# Minibinder variants against a Pseudomonadota transposase

The binder covers a β-sheet surface of a Pseudomonadota transposase, together with the loops around it. A binder strand pairs with the target's backbone, a helix lies across the sheet, and a loop links the two.

Target sequence: MGSTLHSLCAGAWDERQRRGRTWRGLARYAIDGSTLRTSDTPENRQHFGAQVYASGVVASYPQLRLLTLTALATHLVREAVFGEYGKSEMRYARDLLQAVPDHSLTVFDKGFLSADLLLQLQQAGTERHWLIPAKANSKWERLDPHPTDYRVRMKVSPQAREHNPTLPAYWEARAI

Starting binder, 77 residues: MEEEIKEPKSREEFLEQAREIIRAQDGVVFLYNPPPDGEALTREEAEDLMAEFALVMYERSGKRGRFGFLFRLLRRR

In silico complex, binder last:
């Protein structure tokens, strides 16, 4: 009993934590953005904002943006940010990047396909990788003829580079 | 009454159903930055990761909208 329990607690616990937390030597995460409804109170409307039409009809309930960084091995939230609905998801996503550990792969939904965000993730540390769905017919330069495993080169818009001058004119990813 | 598959009875059943839905989506690829020394990710691995992501979202919803989150993840908002 005691010896077997000790082995389960010491060795098996450590092994399960490591196996459940790594994949190809990388910890797996997901970043998701959503909108939460708040209680419809005067304080919440004042703080988070709501529209009131001239007729006095309220167009919507108060809302906030919530972005979470979740460990896919455990389904536990590692970090969350939230705030005003009017600010962009990209702003909150950049705040979450500080919480992404080295030696990780982070999965995003399609709406986060941004050079500014994804290159910042790569450059923020060591071995910080990302995976994101995209349309196969997207505008990019295809660098390989292979039908199901190829490199793409994408332009970074002049507007994005004006906003962040450290961005390159082009960036690359692998597509599968 | 389109599908005979109702509520998934287990984590494994949800993930299997999610992977089938992802695999059936036309015109979807996955972009990633490859590890320095690693083999390419396989399509199946990307599908597994996205299915797990969908499971997290399903659980947080109180098990509502089973695969609606998956379609949202794969489509532009």
């Amino acid at each position: 009993m005691g010896s077997t329990l000790h082995s389960l607690c010491a060795g098996a616990w450590d092994e399960r934590q490591r196996r459940g937390r790594t994949w190809r030597g990388l910890a797996r995460y997901a970043i998701d953005g959503s909108t939460l409804r708040t209680s419809d109170t005067p304080e919440n409307r004042q703080h988070f904002g709501a529209q009131v039409y001239a007729s006095g009809v309220v167009a919507s309930y108060p809302q906030l943006r919530l972005l979470t960084l979740t460990a896919l091995a455990t389904h536990l939230v590692r970090e969350a940010v939230f705030g005003e609905y009017g600010k962009s998801e990209m702003r909150y996503a950049r705040d979450l990047l500080q919480a992404v550990p080295d030696h990780s792969l982070t999965v995003f939904d399609k709406g986060f396909l941004s050079a500014d965000l994804l290159l910042q993730l790569q450059q923020a540390g060591t071995e910080r990788h990302w995976l994101i769905p995209a349309k196969a017919n997207s505008k990019w330069e295809r660098l390989d003829p292979h039908p199901t495993d190829y490199r793409v080169r994408m332009k970074v818009s002049p507007q994005a580079r004006e906003h962040n001058p450290t961005l390159p004119a082009y960036w690359e990813a692998r597509a599968i | 009454m389109e599908e005979e598959i109702k509520e998934p009875k287990s984590r494994e059943e949800f993930l299997e159903q999610a992977r089938e839905i992802i695999r059936a989506q036309d015109g979807v690829v996955f972009l990633y930055n490859p590890p320095p020394d690693g083999e390419a990710l396989t399509r199946e691995e990307a599908e597994d990761l996205m299915a797990e992501f969908a499971l997290v979202m399903y659980e947080r919803s109180g098990k509502r909208g089973r695969f609606g989150f998956l379609f949202r993840l794969l489509r532009r908002r």

All structures and outcomes here are computed, and none is measured by experiment. Each variant edits the parent sequence, the best binder so far, and is compared with it.

## Variant 1

The binder bearing proline 34 to aspartate, alanine 40 to glycine and glutamate 52 to aspartate is predicted to engage the target about as tightly as the parent sequence does. Asp34 and Asp52 form salt bridges with target Arg174 and Arg28, respectively. Hydrogen bonds from position 40 to target Arg24 and from position 52 to target His75 disappear, perhaps cancelling the gains.

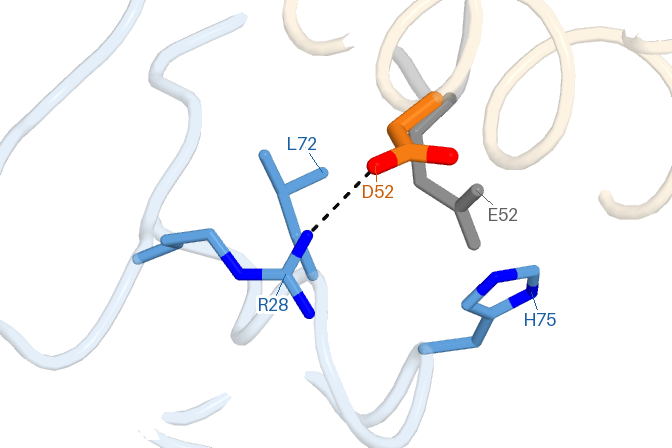
Glutamate 52 to aspartate, with the old side chain gray, the new one orange, and target Arg28, Leu72 and His75 blue. These views use one predicted model apiece and draw its polar contacts as dashes; the discussion ignores those that don't recur across predictions.

## Variant 2

The variant with tyrosine 32 to histidine, glutamate 45 to lysine and alanine 46 to glycine is expected to bind on par with the parent sequence. His32, still aromatic, preserves the strand's contacts with target Leu131, Arg174 and Ile176. Lys45 forfeits a salt bridge to target Arg24, and Gly46 only grazes target Leu131.

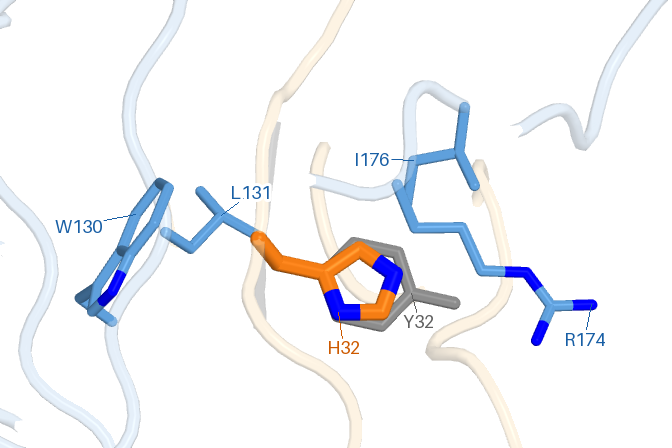
Tyrosine 32 to histidine, with target Leu131, Arg174 and Ile176.

## Variant 3

With alanine 40 to glutamate, arginine 60 to lysine and arginine 76 to glutamate, the modelled binder holds the target about as firmly as before. Lys60 keeps the helix's hydrogen bonds to target Thr68 and Thr70. Glu40 pairs with target Arg174 and Glu76 with target Lys135, though Glu40 also nears the negative target Asp149.

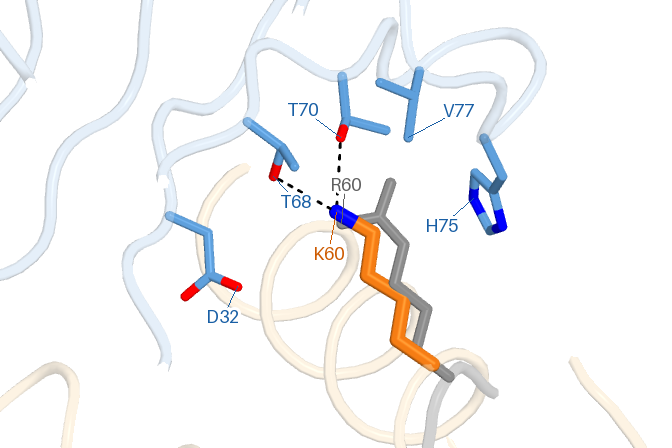
Arginine 60 to lysine, with target Thr68 and Thr70.

## Variant 4

The binder bearing threonine 42 to isoleucine, leucine 55 to isoleucine and arginine 72 to serine is predicted to engage the target less tightly than the parent sequence does. Ile55 mostly loses leucine's contact with target His75, and binder Leu73 leaves target Asp109. Positions 42 and 72 have little contact before or after, so the interface explains this only partly.

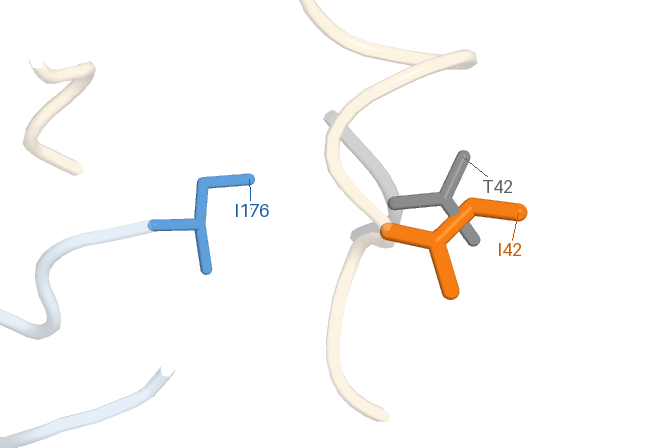
Threonine 42 to isoleucine, with target Ile176.

## Variant 5

The variant with phenylalanine 30 to glutamate, glutamate 39 to methionine and arginine 43 to phenylalanine is expected to bind more weakly than the parent sequence. Glu30 keeps its strand pairing but sets a charge against nonpolar target Leu131 and Pro133, a plausible cost. Phe43 cannot make arginine's hydrogen bond to the backbone of target Ile176. Met39 retains its backbone bond to target Arg24.

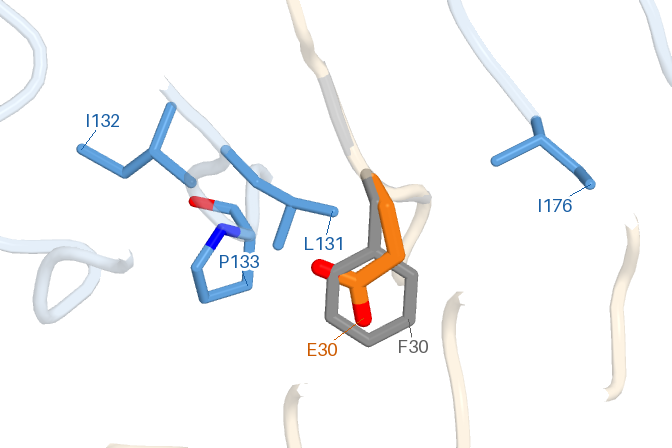
Phenylalanine 30 to glutamate, with target Leu131, Pro133 and Ile176.

## Variant 6

With asparagine 33 to glutamate, glutamate 45 to aspartate and leucine 73 to tyrosine, the predicted hold is about as firm as before. Glu33 still hydrogen-bonds to target His129 and Trp130, and Asp45 preserves the salt bridge to target Arg24. These similar contacts may suffice, although Tyr73 only skims target Asp109, where leucine rested.

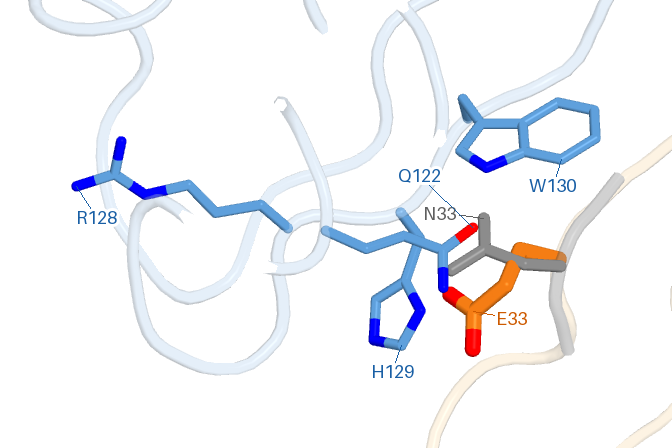
Asparagine 33 to glutamate, with target Gln122, His129 and Trp130.

## Variant 7

The binder bearing leucine 31 to valine, leucine 49 to asparagine and glutamate 59 to lysine is predicted to engage the target about as tightly as the parent sequence does. Val31 fills less of a hydrophobic pocket but keeps target Trp130, Trp140 and the backbone bond to target Ile132. Asn49 exchanges nonpolar contacts for a hydrogen bond to target Arg28. Lys59 touches target His75 without glutamate's hydrogen bond.

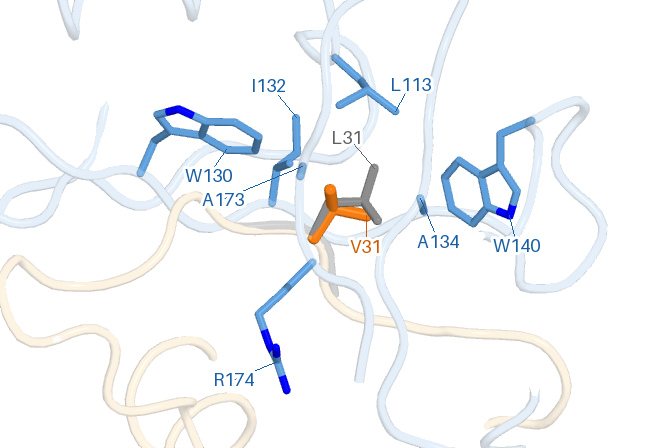
Leucine 31 to valine, with target Trp130, Ile132 and Trp140.

## Variant 8

The variant with leucine 49 to asparagine, glutamate 52 to arginine and leucine 73 to isoleucine is expected to bind more strongly than the parent sequence, and replaces it. Ile73 stays against target Asp109 and adds a backbone hydrogen bond to target Lys110, which may help. Asn49 again bonds to target Arg28, as it did without net gain in variant 7. Arg52 loses target Leu72 and His75 and approaches the like-charged Arg28, so its contacts suggest no benefit.

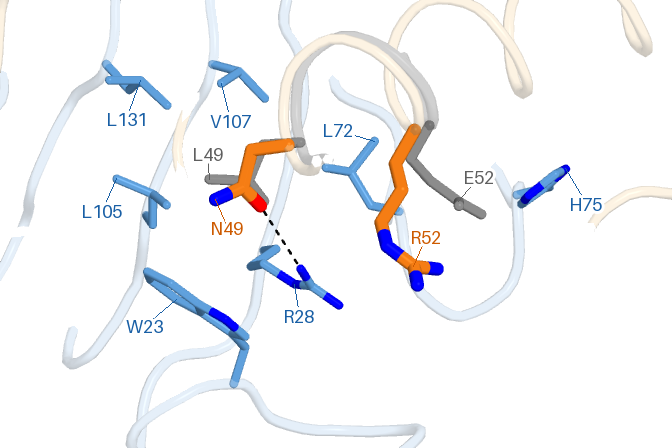
Leucine 49 to asparagine and glutamate 52 to arginine, with target Arg28, Leu72, His75 and Leu131.

## Variant 9

With leucine 31 to isoleucine, asparagine 33 to serine and alanine 40 to arginine, the modelled binder holds the target about as firmly as its new parent. Ile31 occupies the pocket between target Trp130 and Trp140, and Ser33 maintains hydrogen bonds to target His129 and Trp130. Arg40 pairs with target Asp149 but sits near target Arg174, mirroring the mixed charges met by glutamate there.

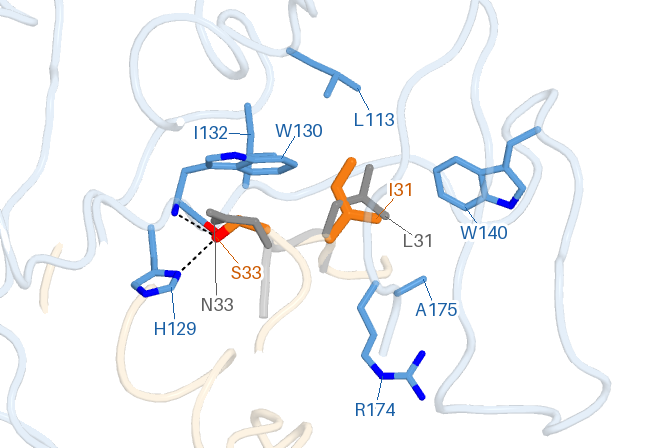
Leucine 31 to isoleucine and asparagine 33 to serine, with target His129, Trp130 and Trp140.

## Variant 10

The binder bearing glutamate 39 to lysine, alanine 40 to serine and glutamate 45 to phenylalanine is predicted to engage the target about as tightly as the parent sequence does. Positions 39 and 45 give up their polar bonds to target Arg24. Perhaps in compensation, Phe45 lies against target Trp23, Arg28 and Leu105, and Ser40 hydrogen-bonds to target Arg174.

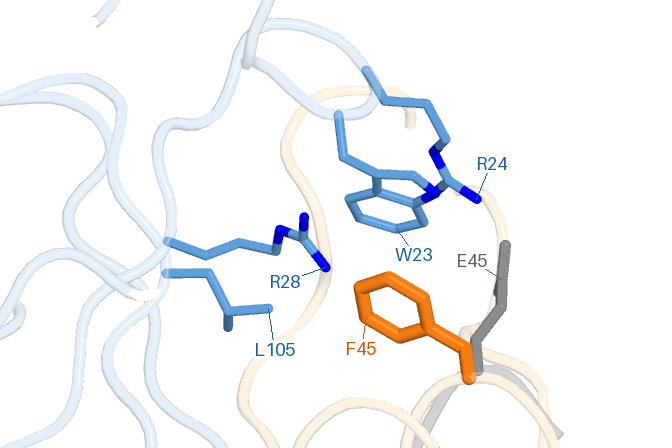
Glutamate 45 to phenylalanine, with target Trp23, Arg24, Arg28 and Leu105.

## Variant 11

The variant with leucine 31 to glutamate, alanine 40 to glutamate and arginine 75 to methionine is expected to bind more weakly than the parent sequence. The binder shifts and its strand changes register, with Glu31 pairing to target Trp130 instead of Ile132. A charge poorly suited to the hydrophobic pocket is the likely cause, since Glu40 was tolerated in variant 3. Met75 gains a backbone bond to target Lys110.

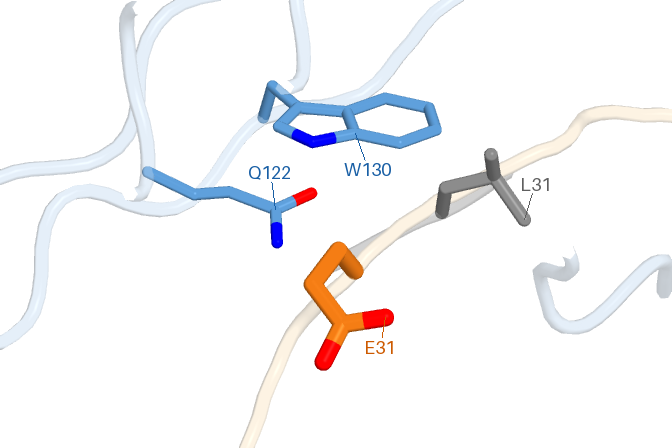
Leucine 31 to glutamate, with the old binder laid onto the new pose beside target Gln122 and Trp130.

## Variant 12

With proline 35 to glutamine, valine 56 to leucine and arginine 60 to histidine, the predicted hold is about as firm as before. Gln35 settles against target His129, while Leu56 keeps target Thr70 and His75 but loses Leu72. His60 trades hydrogen bonds to target Thr68 and Thr70 for one to the backbone of His75, apparently an even exchange.

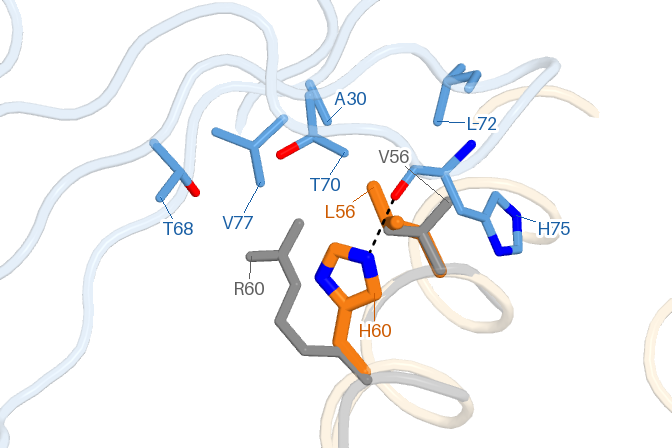
Valine 56 to leucine and arginine 60 to histidine, with target Thr68, Thr70, Leu72 and His75.

## Variant 13

The binder bearing glycine 27 to isoleucine, leucine 31 to methionine and leucine 74 to aspartate is predicted to engage the target less tightly than the parent sequence does. Ile27 loses glycine's backbone bond to target Ala136. Met31, though nonpolar, loses the pocket contacts and the pairing with target Ile132, and Asp74 leaves target Pro133. Any of these losses could be responsible.

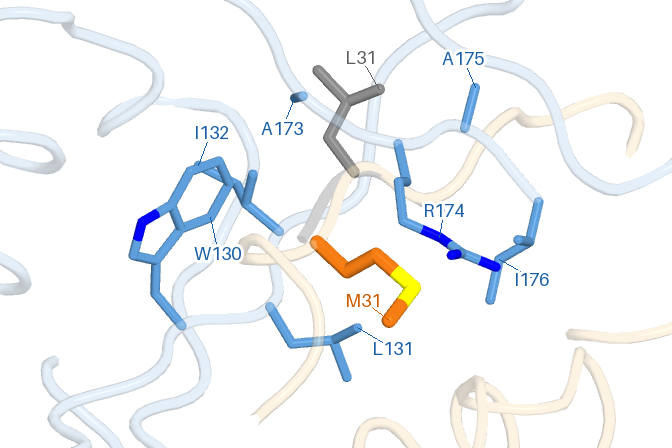
Leucine 31 to methionine, with target Trp130, Leu131, Ala173 and Arg174.

## Variant 14

The variant with proline 34 to serine, alanine 40 to proline and methionine 50 to valine is expected to bind more strongly than the parent sequence, and replaces it. Ser34 hydrogen-bonds to target His129 through both backbone and side chain, Pro40 makes a backbone bond to target Arg24, and binder Tyr32 gains a hydrogen bond to target Arg174. A better-seated loop may outweigh the contacts with target Val107, Leu131, Ile132 and Pro133 that the smaller Val50 largely surrenders.

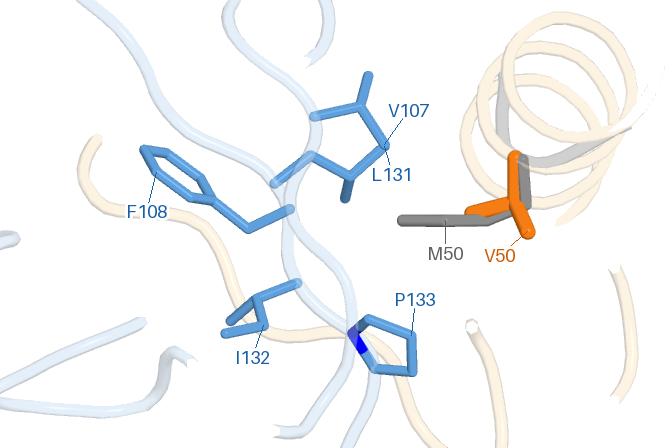
Methionine 50 to valine, with target Val107, Leu131, Ile132 and Pro133.

## Variant 15

With tyrosine 32 to alanine, glutamate 59 to glycine and arginine 72 to proline, the modelled binder holds the target less firmly than the parent sequence does. Ala32 keeps its backbone pairing but lacks a ring to cover target Leu131, Arg174 and Ile176, which histidine could still do. Gly59 drops the hydrogen bond to target His75. Pro72 may distort its helix, as binder Ile73 loses its bond to target Lys110.

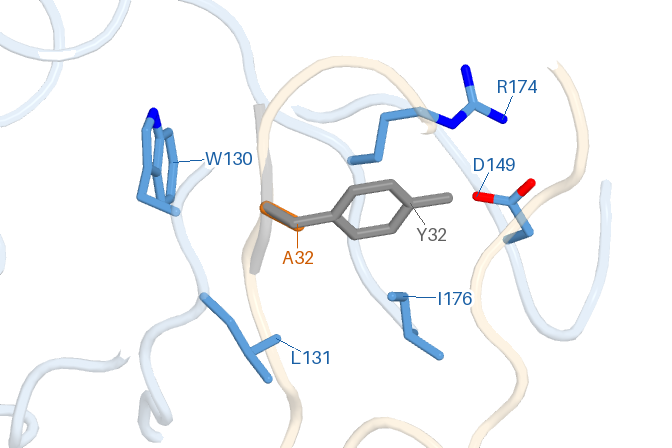
Tyrosine 32 to alanine, with target Leu131, Arg174 and Ile176.

## The final binder

Variant 14 is the best overall, with a confidently modelled interface and stronger predicted binding than the start. It carries Asn49, Arg52 and Ile73 from variant 8, plus Ser34, Pro40 and Val50. Edits always come in groups, so none earns sole credit.

Final sequence: MEEEIKEPKSREEFLEQAREIIRAQDGVVFLYNSPPDGEPLTREEAEDNVARFALVMYERSGKRGRFGFLFRILRRR

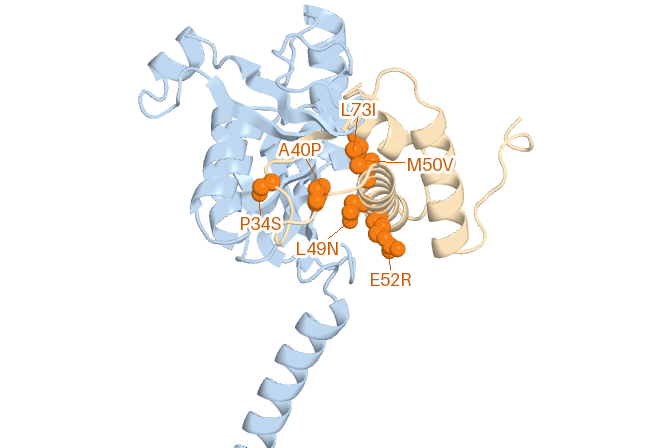
The final complex, with the target pale blue, the binder pale orange and side chains differing from the start as orange spheres.

## What this target wants from a binder

The predictions favor a binder strand held in register along target Ile132 to Ala136 and Arg174 to Ile176. Gly27 and Val29 secure one end, followed by nonpolar Phe30, a branched aliphatic residue at 31 for the Trp130 and Trp140 pocket, and an aromatic ring at 32. Hydrogen-bonding residues at 33 and 34 suit target His129 and Trp130, while loop positions 40 and 45 accept varied side chains.

Along the helix, the favored binder retains Phe53 against target Val107 and Phe108, an aliphatic residue at 56 near target His75, and hydrogen-bonding groups at 49 and 60. Ile73 and Leu74 meet target Asp109, Lys110 and Pro133.

The predictions argue against glutamate at 30 or 31 and, more tentatively, against methionine at 31, alanine at 32 and replacing Arg72. Added salt bridges at the periphery bring no clear predicted gain, so strand pairing and nonpolar fit come first.